Mutations in an antibody Fv directed at a lipocalin-like protein

The target is a lipocalin-like domain-containing protein from Undibacterium.

Target sequence: MRIALIYAAYFATISMLTLGDLSAQVLTQTNKDLGNGYRFQESKQINVSGRWHSDRSFKFLYFEKRHLCQCTEFSISPSGQYAVYQMTGSKEIASFRRDKNTVTVHSKLPLGKLKQVTWGKIEKNVELEIQTNSAGDETTLVKRRLKLP

Starting Fv, numbered sequentially along each chain: VH: DVQLQESGPSLVKPSQTLSLTCSVTGDSDSINGWSWIRKFPGNRLEYMGYVYGRAILNYNPSLKSRISITRDTSKNQYYLDLNSVTTEDTATYYCANPGLSYWGQGTLVTVSA VL: DIVLTQSPATLSVTPGNSVSLSCRASQSIYNDLHWYQQKSHESPRLLIKYATIRESGIPSRFRGRGRGTRFRLSINSVETEDFGMYFCQQRYELSYTFGGGTKLEIK

Co-folded model of the target and the binder:
Amino acid sequence: MRIALIYAAYFATISMLTLGDLSAQVLTQTNKDLGNGYRFQESKQINVSGRWHSDRSFKFLYFEKRHLCQCTEFSISPSGQYAVYQMTGSKEIASFRRDKNTVTVHSKLPLGKLKQVTWGKIEKNVELEIQTNSAGDETTLVKRRLKLP
Amino acid sequence: DVQLQESGPSLVKPSQTLSLTCSVTGDSDSINGWSWIRKFPGNRLEYMGYVYGRAILNYNPSLKSRISITRDTSKNQYYLDLNSVTTEDTATYYCANPGLSYWGQGTLVTVSA
Amino acid sequence: DIVLTQSPATLSVTPGNSVSLSCRASQSIYNDLHWYQQKSHESPRLLIKYATIRESGIPSRFRGRGRGTRFRLSINSVETEDFGMYFCQQRYELSYTFGGGTKLEIK
């Protein structure tokens, strides 16, 4: 991780100078052990002015060796038995079951941005809050309940 | 409707650096990371690596010492540099999203003297 | 690296018949096995993700199954548009790997 970040920062600096634009962007990368075999990696982009731009963060979720997603959003159940996440790009929402090491894609959900995951007392039961767009640029929050397999 | 298009030289000499560009058009605001894959003669596919922003996250270990994947954010362009090529690097090169659900058209690169 | 072995290398079939393609992993990859189609002069197209889930727009005649180390792709009632190369891929661990491919050709 540290070597890759160093190479990226070094190369990025050279590229900005060769383009004749003195502005530069710096990526920082953090890794967090989330317990129960999960690890979170976040990469954030900062412009030359030194301000964080949280809208440009990249979130990566791992379980042991597995790269579960580049995620727009994720949540891990309190016991760690389940993870729910939304993949960048496809906007598909998936769940991971730890004891079976199995990913399920939930294709019958409304398309939109996953905003919140609320875990039931029985963690198979989860409520998702999804922000959808309607015609005319209006946004709507839709709640869906799932029983995870 | 996202489209990925590879471009670069079709012929590269051994020991030189192969440099390719992936241009992204269409709805590109949801794609912040890119993968490179190559297909050798004989239909063998090899995942080369991917990058998010300017951070190099995942390289194929067999290429780790020779590969660099970078980005020009002002142009929605992504670059592959493969150093010290040999004739064994002759392949069709593709760029794709991390989930490998959207692929470019591919560009054939021949490495020969 | 996780090696994926596809068989048969070539499969000849008359349109209308059904086929099954095999992919074997050198270690368990659970359900992290994905199938691609590549027709002549085209880029690969994702067919099946996570062993069993069809990508949007893929006809129902394509069906994936398997878990662990043994996986199959079935094509019921092969159509003329289905001929080409089929590859399996694992995304269980880096570096991601592909199988050697199965060529589906007209008999």
């Amino acid at each position: 991780m540290r070597i890759a970040l160093i190479y990226a920062a070094y190369f990025a600096t050279i590229s900005m100078l060769t383009l004749g634009d003195l502005s530069a962007q710096v990526l920082t990368q953090t890794n967090k052990d989330l317990g129960n075999g999960y690890r979170f990696q976040e990469s954030k982009q900062i412009n030359v002015s030194g301000r964080w731009h949280s809208d440009r963060s990249f979130k990566f979720l791992y379980f042991e060796k597995r790269h579960l997603c580049q995620c727009t959003e994720f949540s891990i159940s309190p016991s760690g038995q389940y993870a729910v996440y939304q993949m960048t790009g496809s906007k598909e929402i998936a769940s991971f079951r730890r004891d079976k090491n199995t990913v399920t894609v939930h294709s019958k959900l409304p398309l939109g941005k996953l905003k919140q995951v609320t875990w039931g007392k029985i963690e198979k039961n989860v409520e998702l809050e999804i922000q959808t767009n309607s015609a005319g640029d209006e946004t709507t929050l839709v709640k869906r309940r799932l029983k995870l397999p | 409707d996202v489209q990925l298009q590879e471009s670069g030289p079709s012929l590269v000499k051994p020991s030189q650096t192969l440099s390719l560009t992936c241009s992204v058009t269409g709805d590109s605001d949801s794609i912040n990371g890119w993968s490179w894959i190559r297909k050798f003669p004989g239909n063998r596919l090899e995942y080369m690596g991917y990058v998010y922003g300017r951070a190099i996250l995942n390289y194929n270990p067999s290429l780790k010492s020779r590969i660099s994947i970078t980005r020009d954010t002002s142009k929605n362009q992504y670059y592959l540099d493969l150093n010290s090529v040999t004739t064994e690097d002759t392949a069709t090169y593709y760029c794709a999203n991390p989930g490998l659900s959207y692929w470019g058209q591919g560009t054939l690169v021949t490495v020969s003297a | 690296d996780i090696v994926l072995t596809q068989s048969p290398a070539t499969l000849s079939v008359t349109p209308g018949n059904s086929v099954s393609l095999s992919c074997r992993a050198s270690q368990s990859i659970y359900n992290d096995l994905h199938w691609y189609q590549q027709k002549s002069h085209e880029s690969p197209r994702l067919l099946i993700k996570y062993a069993t889930i069809r990508e949007s727009g893929i006809p129902s005649r394509f069906r994936g199954r398997g878990r662990g180390t043994r996986f199959r792709l079935s094509i019921n009632s092969v159509e003329t548009e289905d001929f080409g190369m089929y590859f399996c891929q694992q995304r269980y661990e880096l570096s991601y790997t592909f199988g050697g491919g199965t060529k589906l050709e007209i008999k």

All structures and binding outcomes here are computed predictions, and none has been measured.

Trial 1 makes VL Tyr50Phe in CDR-L2 of the starting design, where the tyrosine rests against target Met87, Val103 and Val105. Relative to the template, meaning the best design so far, predicted binding deteriorates. The pose shifts, and phenylalanine keeps the valines but loses Met87, suggesting that the hydroxyl helps seat the ring.

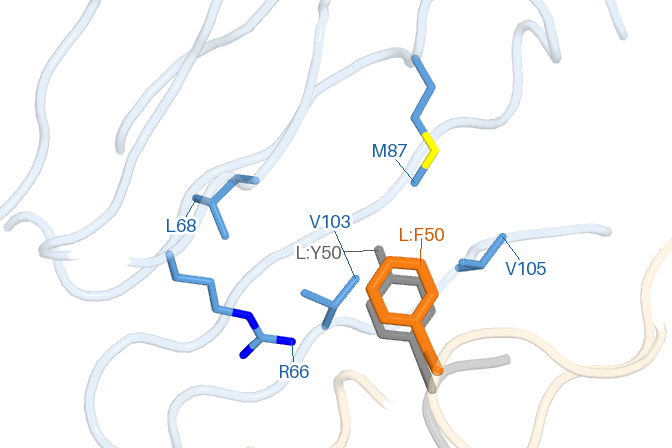
VL Tyr50Phe, with the old side chain in gray, the new in orange, and target residues including Met87, Val103 and Val105 in blue. Only one of the repeated predictions is pictured each time, with dashes for its possible hydrogen bonds; the description keeps to bonds found in a majority of the models.

Trial 2 replaces the same tyrosine with a larger aromatic, VL Tyr50Trp. This leaves the modelled hold on the target far looser than the template's. No reliable pose emerges; the indole may be too bulky for this patch. Tyrosine stays.

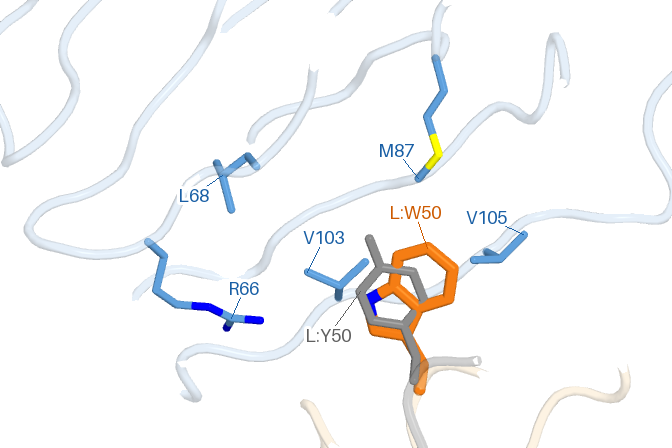
VL Tyr50Trp beside target Met87, Val103 and Val105.

Trial 3 introduces VH Gly99Tyr in CDR-H3, where glycine has no steady contact. The predicted interface is plausibly more stable, and the variant becomes the template. In a shifted pose, tyrosine lies against target Gln70 and Met87 and hydrogen-bonds to the Gln70 backbone, probably filling space that glycine leaves empty.

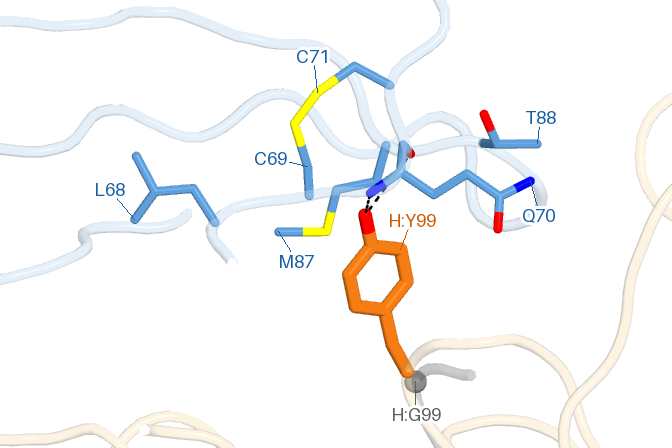
VH Gly99Tyr with target Cys69, Gln70 and Met87.

Trial 4 tests VL Tyr30Thr in CDR-L1, removing a ring that leans on target Asn101. One would expect this variant to bind about as tightly as the template, which is retained. Threonine still meets Asn101 and hydrogen-bonds to its backbone and to target Arg66, while VL Glu93 loses a salt bridge to target Lys65. The gains and losses may cancel.

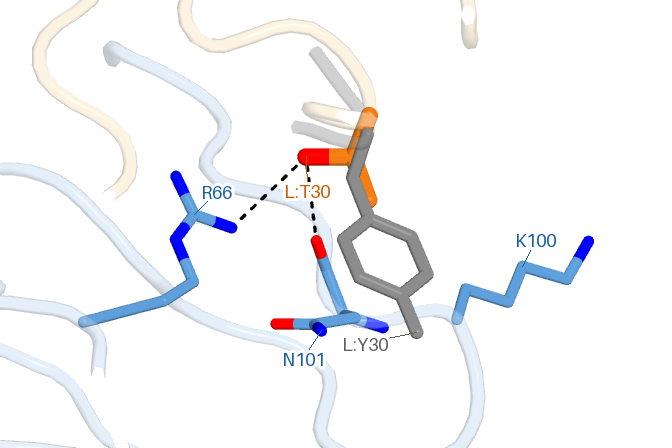
VL Tyr30Thr near target Arg66, Lys100 and Asn101.

Trial 5, VL Tyr30Phe, removes only the hydroxyl from that ring beside target Asn101. Predicted affinity comes out about even, and the template stands. Phenylalanine preserves the contact, so the hydroxyl appears dispensable here.

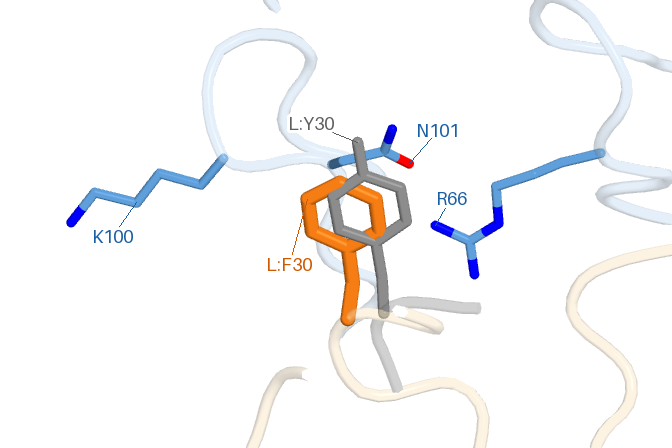
VL Tyr30Phe near target Arg66, Lys100 and Asn101.

Trial 6 makes VH Ala55Pro in CDR-H2, where alanine touches target Leu27. Against the template, computed binding is roughly equivalent, and alanine is kept. The pose moves and proline finds no lasting contact. VH Tyr50 loses its hydrogen bond to target Gln70, and VH Arg54 its packing against target Gln25. The contacts do not explain why these losses are tolerated.

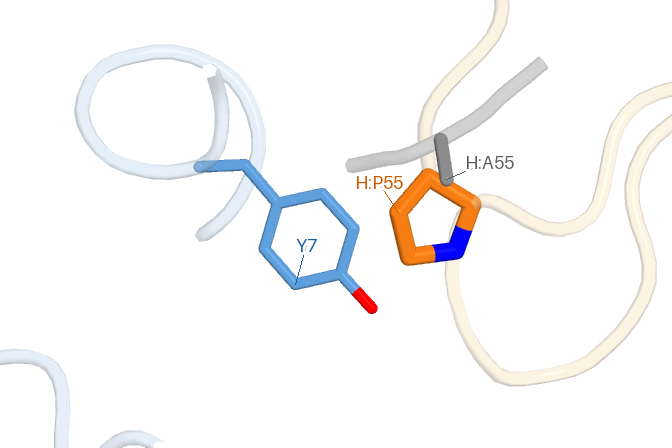
VH Ala55Pro with target Tyr7, the old binder superposed on the new pose.

Trial 7 combines VH Ile31Ala, Asn32Glu and Gly33Ile in CDR-H1. Of the old residues, only the asparagine reaches the target, grazing its Asp55 and Arg56. Predicted binding improves, and all three mutations enter the template. In the shifted pose, VH Ala31 brushes target Phe58, Gln70 and Thr88, VH Glu32 meets target Gly89, and VH Ile33 packs against target Phe60 and Gln70. VH Tyr50 loses its hydrogen bond to target Gln70. Added nonpolar packing could explain the gain, but no single mutation can be credited.

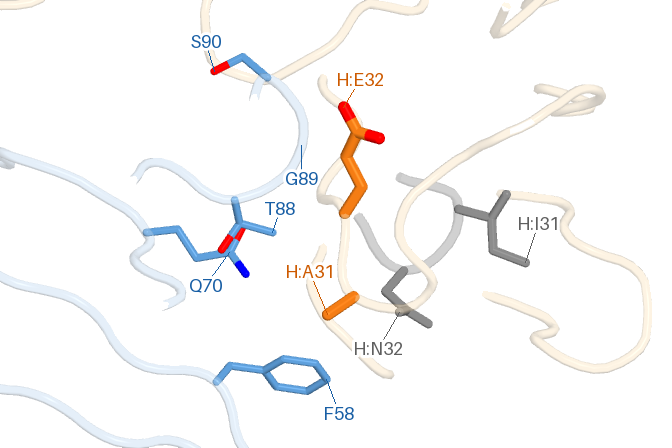
VH Asn32Glu and Ile31Ala with target Phe58, Gln70, Thr88 and Gly89, the old binder superposed on the new pose.

Trial 8 makes VH Pro98Leu at a CDR-H3 position without stable target contact. The modelled hold is tighter, and leucine is carried forward. It only skims target Phe60, His67 and Gln70, but the pose shifts and VL Tyr92 gains a backbone-to-backbone hydrogen bond with target His67. Contacts lapse between VH Leu57 and target Phe60, VL Glu93 and target Lys65, and VL Tyr96 and target His67. The benefit may be indirect, with removal of proline letting the loop settle differently.

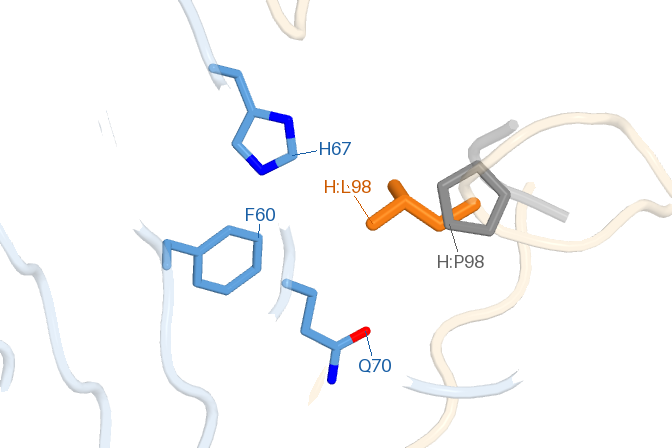
VH Pro98Leu beside target Phe60, His67 and Gln70.

Trial 9 joins VH Gly53Asn and Ile56Tyr in CDR-H2 with VH Tyr99Gln. The glycine lightly touches target Gln45 and Arg56, and the isoleucine target Leu27, while the tyrosine engages target Met87 and the Gln70 backbone. The predicted interface is plausibly less stable, so the template stands. VH Asn53 rests on target Leu27, and VH Tyr56 meets target Gln29, Gln41, Ser43 and Phe58, hydrogen-bonding to Gln29. VH Gln99, however, merely grazes target Thr88. Losing the CDR-H3 ring may outweigh the additions, though its effect is not isolated.

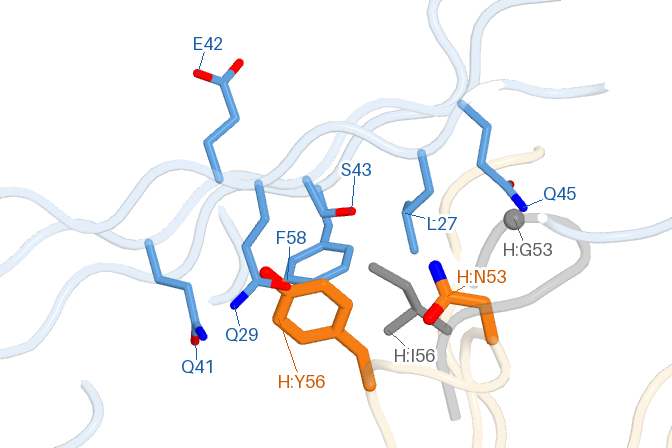
VH Ile56Tyr and Gly53Asn with target Leu27, Gln29, Gln41, Ser43 and Phe58.

Trial 10 combines VH Ser30Ala and Ile33Thr in CDR-H1 with VH Tyr52His in CDR-H2. The serine has no steady partner; the isoleucine and tyrosine both cover target Phe58 and Phe60, and reach target Gln70 and Leu27, respectively. One would expect about equally tight binding, and the set is not adopted. Alanine brushes Phe58, threonine hydrogen-bonds to Gln70, and histidine keeps the phenylalanines but not Leu27. The polar bond may offset reduced packing.

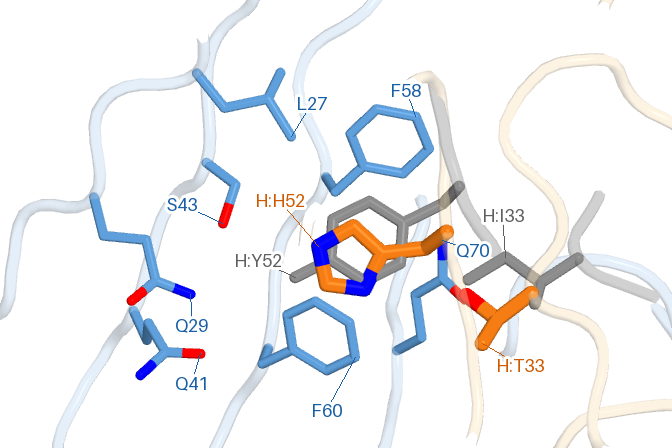
VH Tyr52His and Ile33Thr with target Leu27, Phe58, Phe60 and Gln70.

Trial 11, VH Asp29Glu, lengthens a CDR-H1 side chain that forms a salt bridge with target Lys91. Computed affinity comes out about even, and aspartate remains. Glutamate instead hydrogen-bonds to the target Gly89 backbone, while VH Tyr52 gains packing with target Arg56 and VH Leu98 with target Phe60. The salt bridge thus seems replaceable.

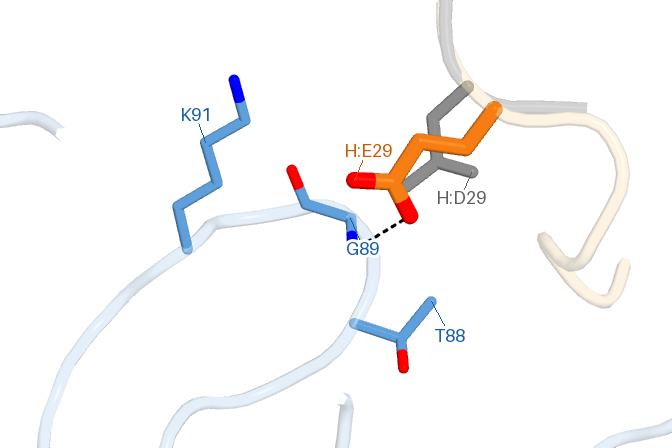
VH Asp29Glu near target Thr88, Gly89 and Lys91.

Trial 12 tests VH Ile56Tyr alone, where isoleucine just reaches target Leu27. Predicted binding is essentially equivalent, leaving the template in place. Tyrosine likewise only grazes Leu27, without the broad contacts seen in trial 9. That trial's loss therefore probably stems from its other mutations or from the combination.

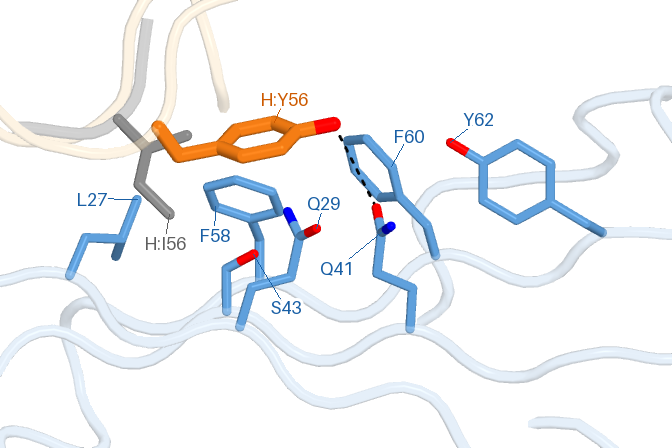
VH Ile56Tyr with target Leu27, Gln29 and Phe58, the old binder superposed on the new pose.

Trial 13 combines VH Asp29Ser and Ile33Arg with VL Tyr92Thr in CDR-L3. The aspartate pairs with target Lys91, the isoleucine covers target Phe58, Phe60 and Gln70, and the tyrosine lies along target Arg66 while bonding to the His67 backbone. Predicted binding deteriorates sharply, and the template is kept. Serine has no steady contact, arginine retains only Phe60, and threonine scarcely reaches target Lys65, Arg66 and His67. VL Leu94 leaves target His67, although VL Glu93 gains a salt bridge to target Lys65. A charge on the aromatic patch and loss of the CDR-L3 ring are both plausible causes, but cannot be separated.

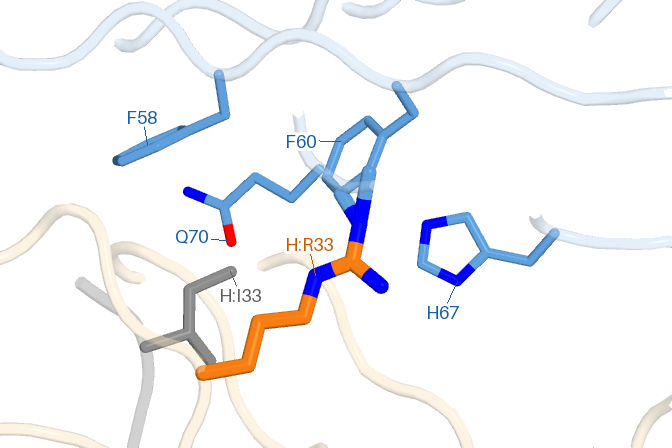
VH Ile33Arg with target Phe58, Phe60, His67 and Gln70.

Trial 14 makes VH Glu32His, VH Arg54Lys and VL Asn31Phe. The glutamate touches target Gly89, and the CDR-H2 arginine skims target Gln25 and Gln45. The CDR-L1 asparagine rests on target Thr102 and hydrogen-bonds to target Arg66 and the Val103 backbone. The modelled hold is far looser, and none of the mutations is kept. No dependable pose is available to explain this, though phenylalanine cannot supply the asparagine's side-chain hydrogen bonds, which may contribute.

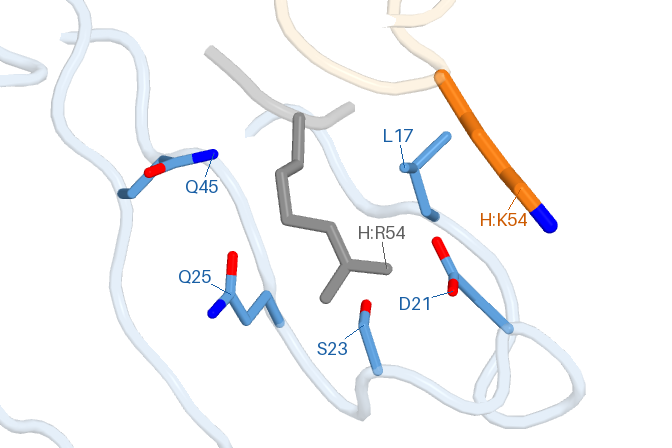
VH Arg54Lys with target Gln25 and Gln45, the variant superposed on the earlier design's pose.

Trial 15, VL Glu93Asp, shortens a CDR-L3 side chain in marginal contact with target Lys65. The predicted interface is plausibly more stable, and this variant becomes the template. Aspartate only brushes target Lys65 and His67. Elsewhere, VH Leu98 gains packing with target Phe60, VH Tyr99 a hydrogen bond to target His67, and VL Tyr92 packing with target Lys65, while VL Asp32 loses packing against target Arg66. The shorter acid may let the surrounding loops fit more closely.

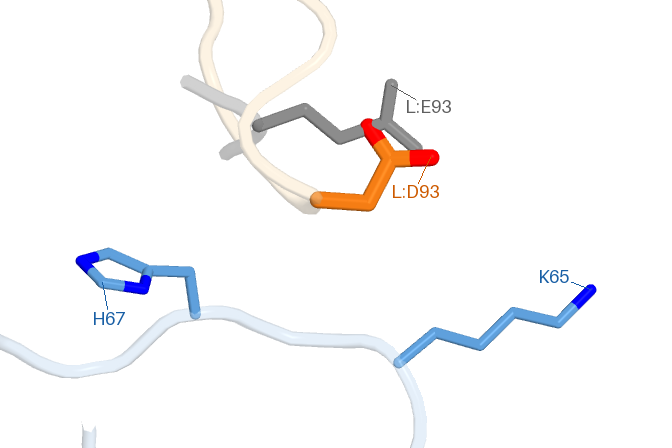
VL Glu93Asp beside target Lys65 and His67.

Trial 16 makes VH Ile56Leu, where isoleucine now has no steady contact. One would expect this variant to bind about as tightly as the template, which is retained. Leucine also stays clear of the target, probably explaining the tolerance, although VH Tyr99 loses packing against target Cys69.

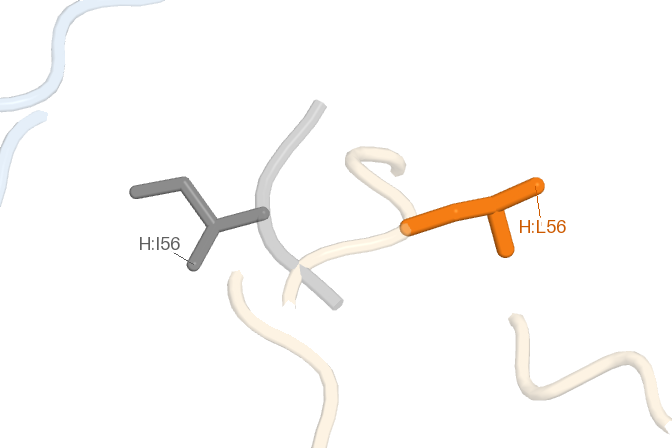
VH Ile56Leu, the old binder superposed on the new pose, with no target residue close enough to draw.

Trial 17 replaces the same unengaged isoleucine through VH Ile56His. Predicted affinity comes out about even, and isoleucine stays. Histidine finds no stable partner, and VH Tyr99 again loses target Cys69. This CDR-H2 position appears peripheral.

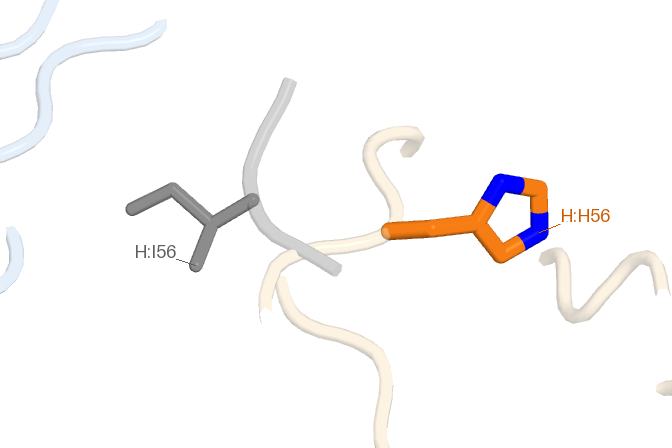
VH Ile56His, the old binder superposed on the new pose, with no target residue close enough to draw.

The best design overall is that of trial 15, predicted to bind far better than the start and modelled with a confident interface. It carries VH Ile31Ala, Asn32Glu, Gly33Ile, Pro98Leu and Gly99Tyr, together with VL Glu93Asp.

Final sequence: VH: DVQLQESGPSLVKPSQTLSLTCSVTGDSDSAEIWSWIRKFPGNRLEYMGYVYGRAILNYNPSLKSRISITRDTSKNQYYLDLNSVTTEDTATYYCANLYLSYWGQGTLVTVSA VL: DIVLTQSPATLSVTPGNSVSLSCRASQSIYNDLHWYQQKSHESPRLLIKYATIRESGIPSRFRGRGRGTRFRLSINSVETEDFGMYFCQQRYDLSYTFGGGTKLEIK

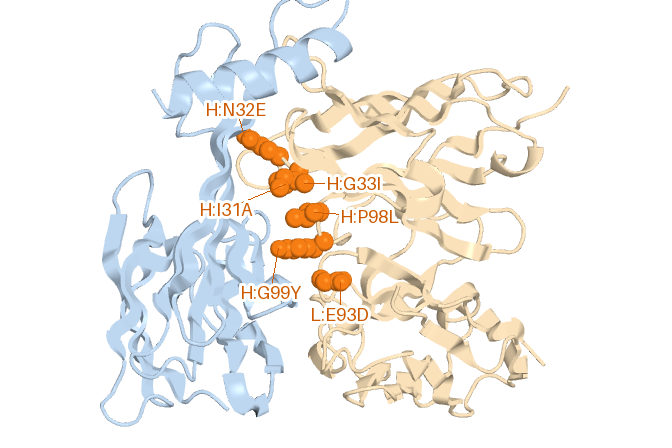
The final complex, with the target in pale blue, the binder in pale orange, and side chains that differ from the start as orange spheres.

The predictions favor nonpolar and aromatic cover for the target strand bearing Phe58 and Phe60, supplied by VH Ile33, Tyr52 and Leu98 and VL Leu94. They favor tyrosine at VH 99, where it packs and hydrogen-bonds along target His67 to Gln70, and at VL 50, over target Met87, Val103 and Val105. Around target Lys65 to His67, the favored design has a hydrogen-bonding VL Asn31, a salt-bridging VL Asp32, an aromatic VL Tyr92 and the shorter acid at VL 93. VL 30 and VH 56 tolerate every single substitution tried. The predictions argue against phenylalanine and especially tryptophan at VL 50. Less certainly, since these appear only in combinations, they also argue against glutamine at VH 99, arginine at VH 33, threonine at VL 92 and phenylalanine at VL 31.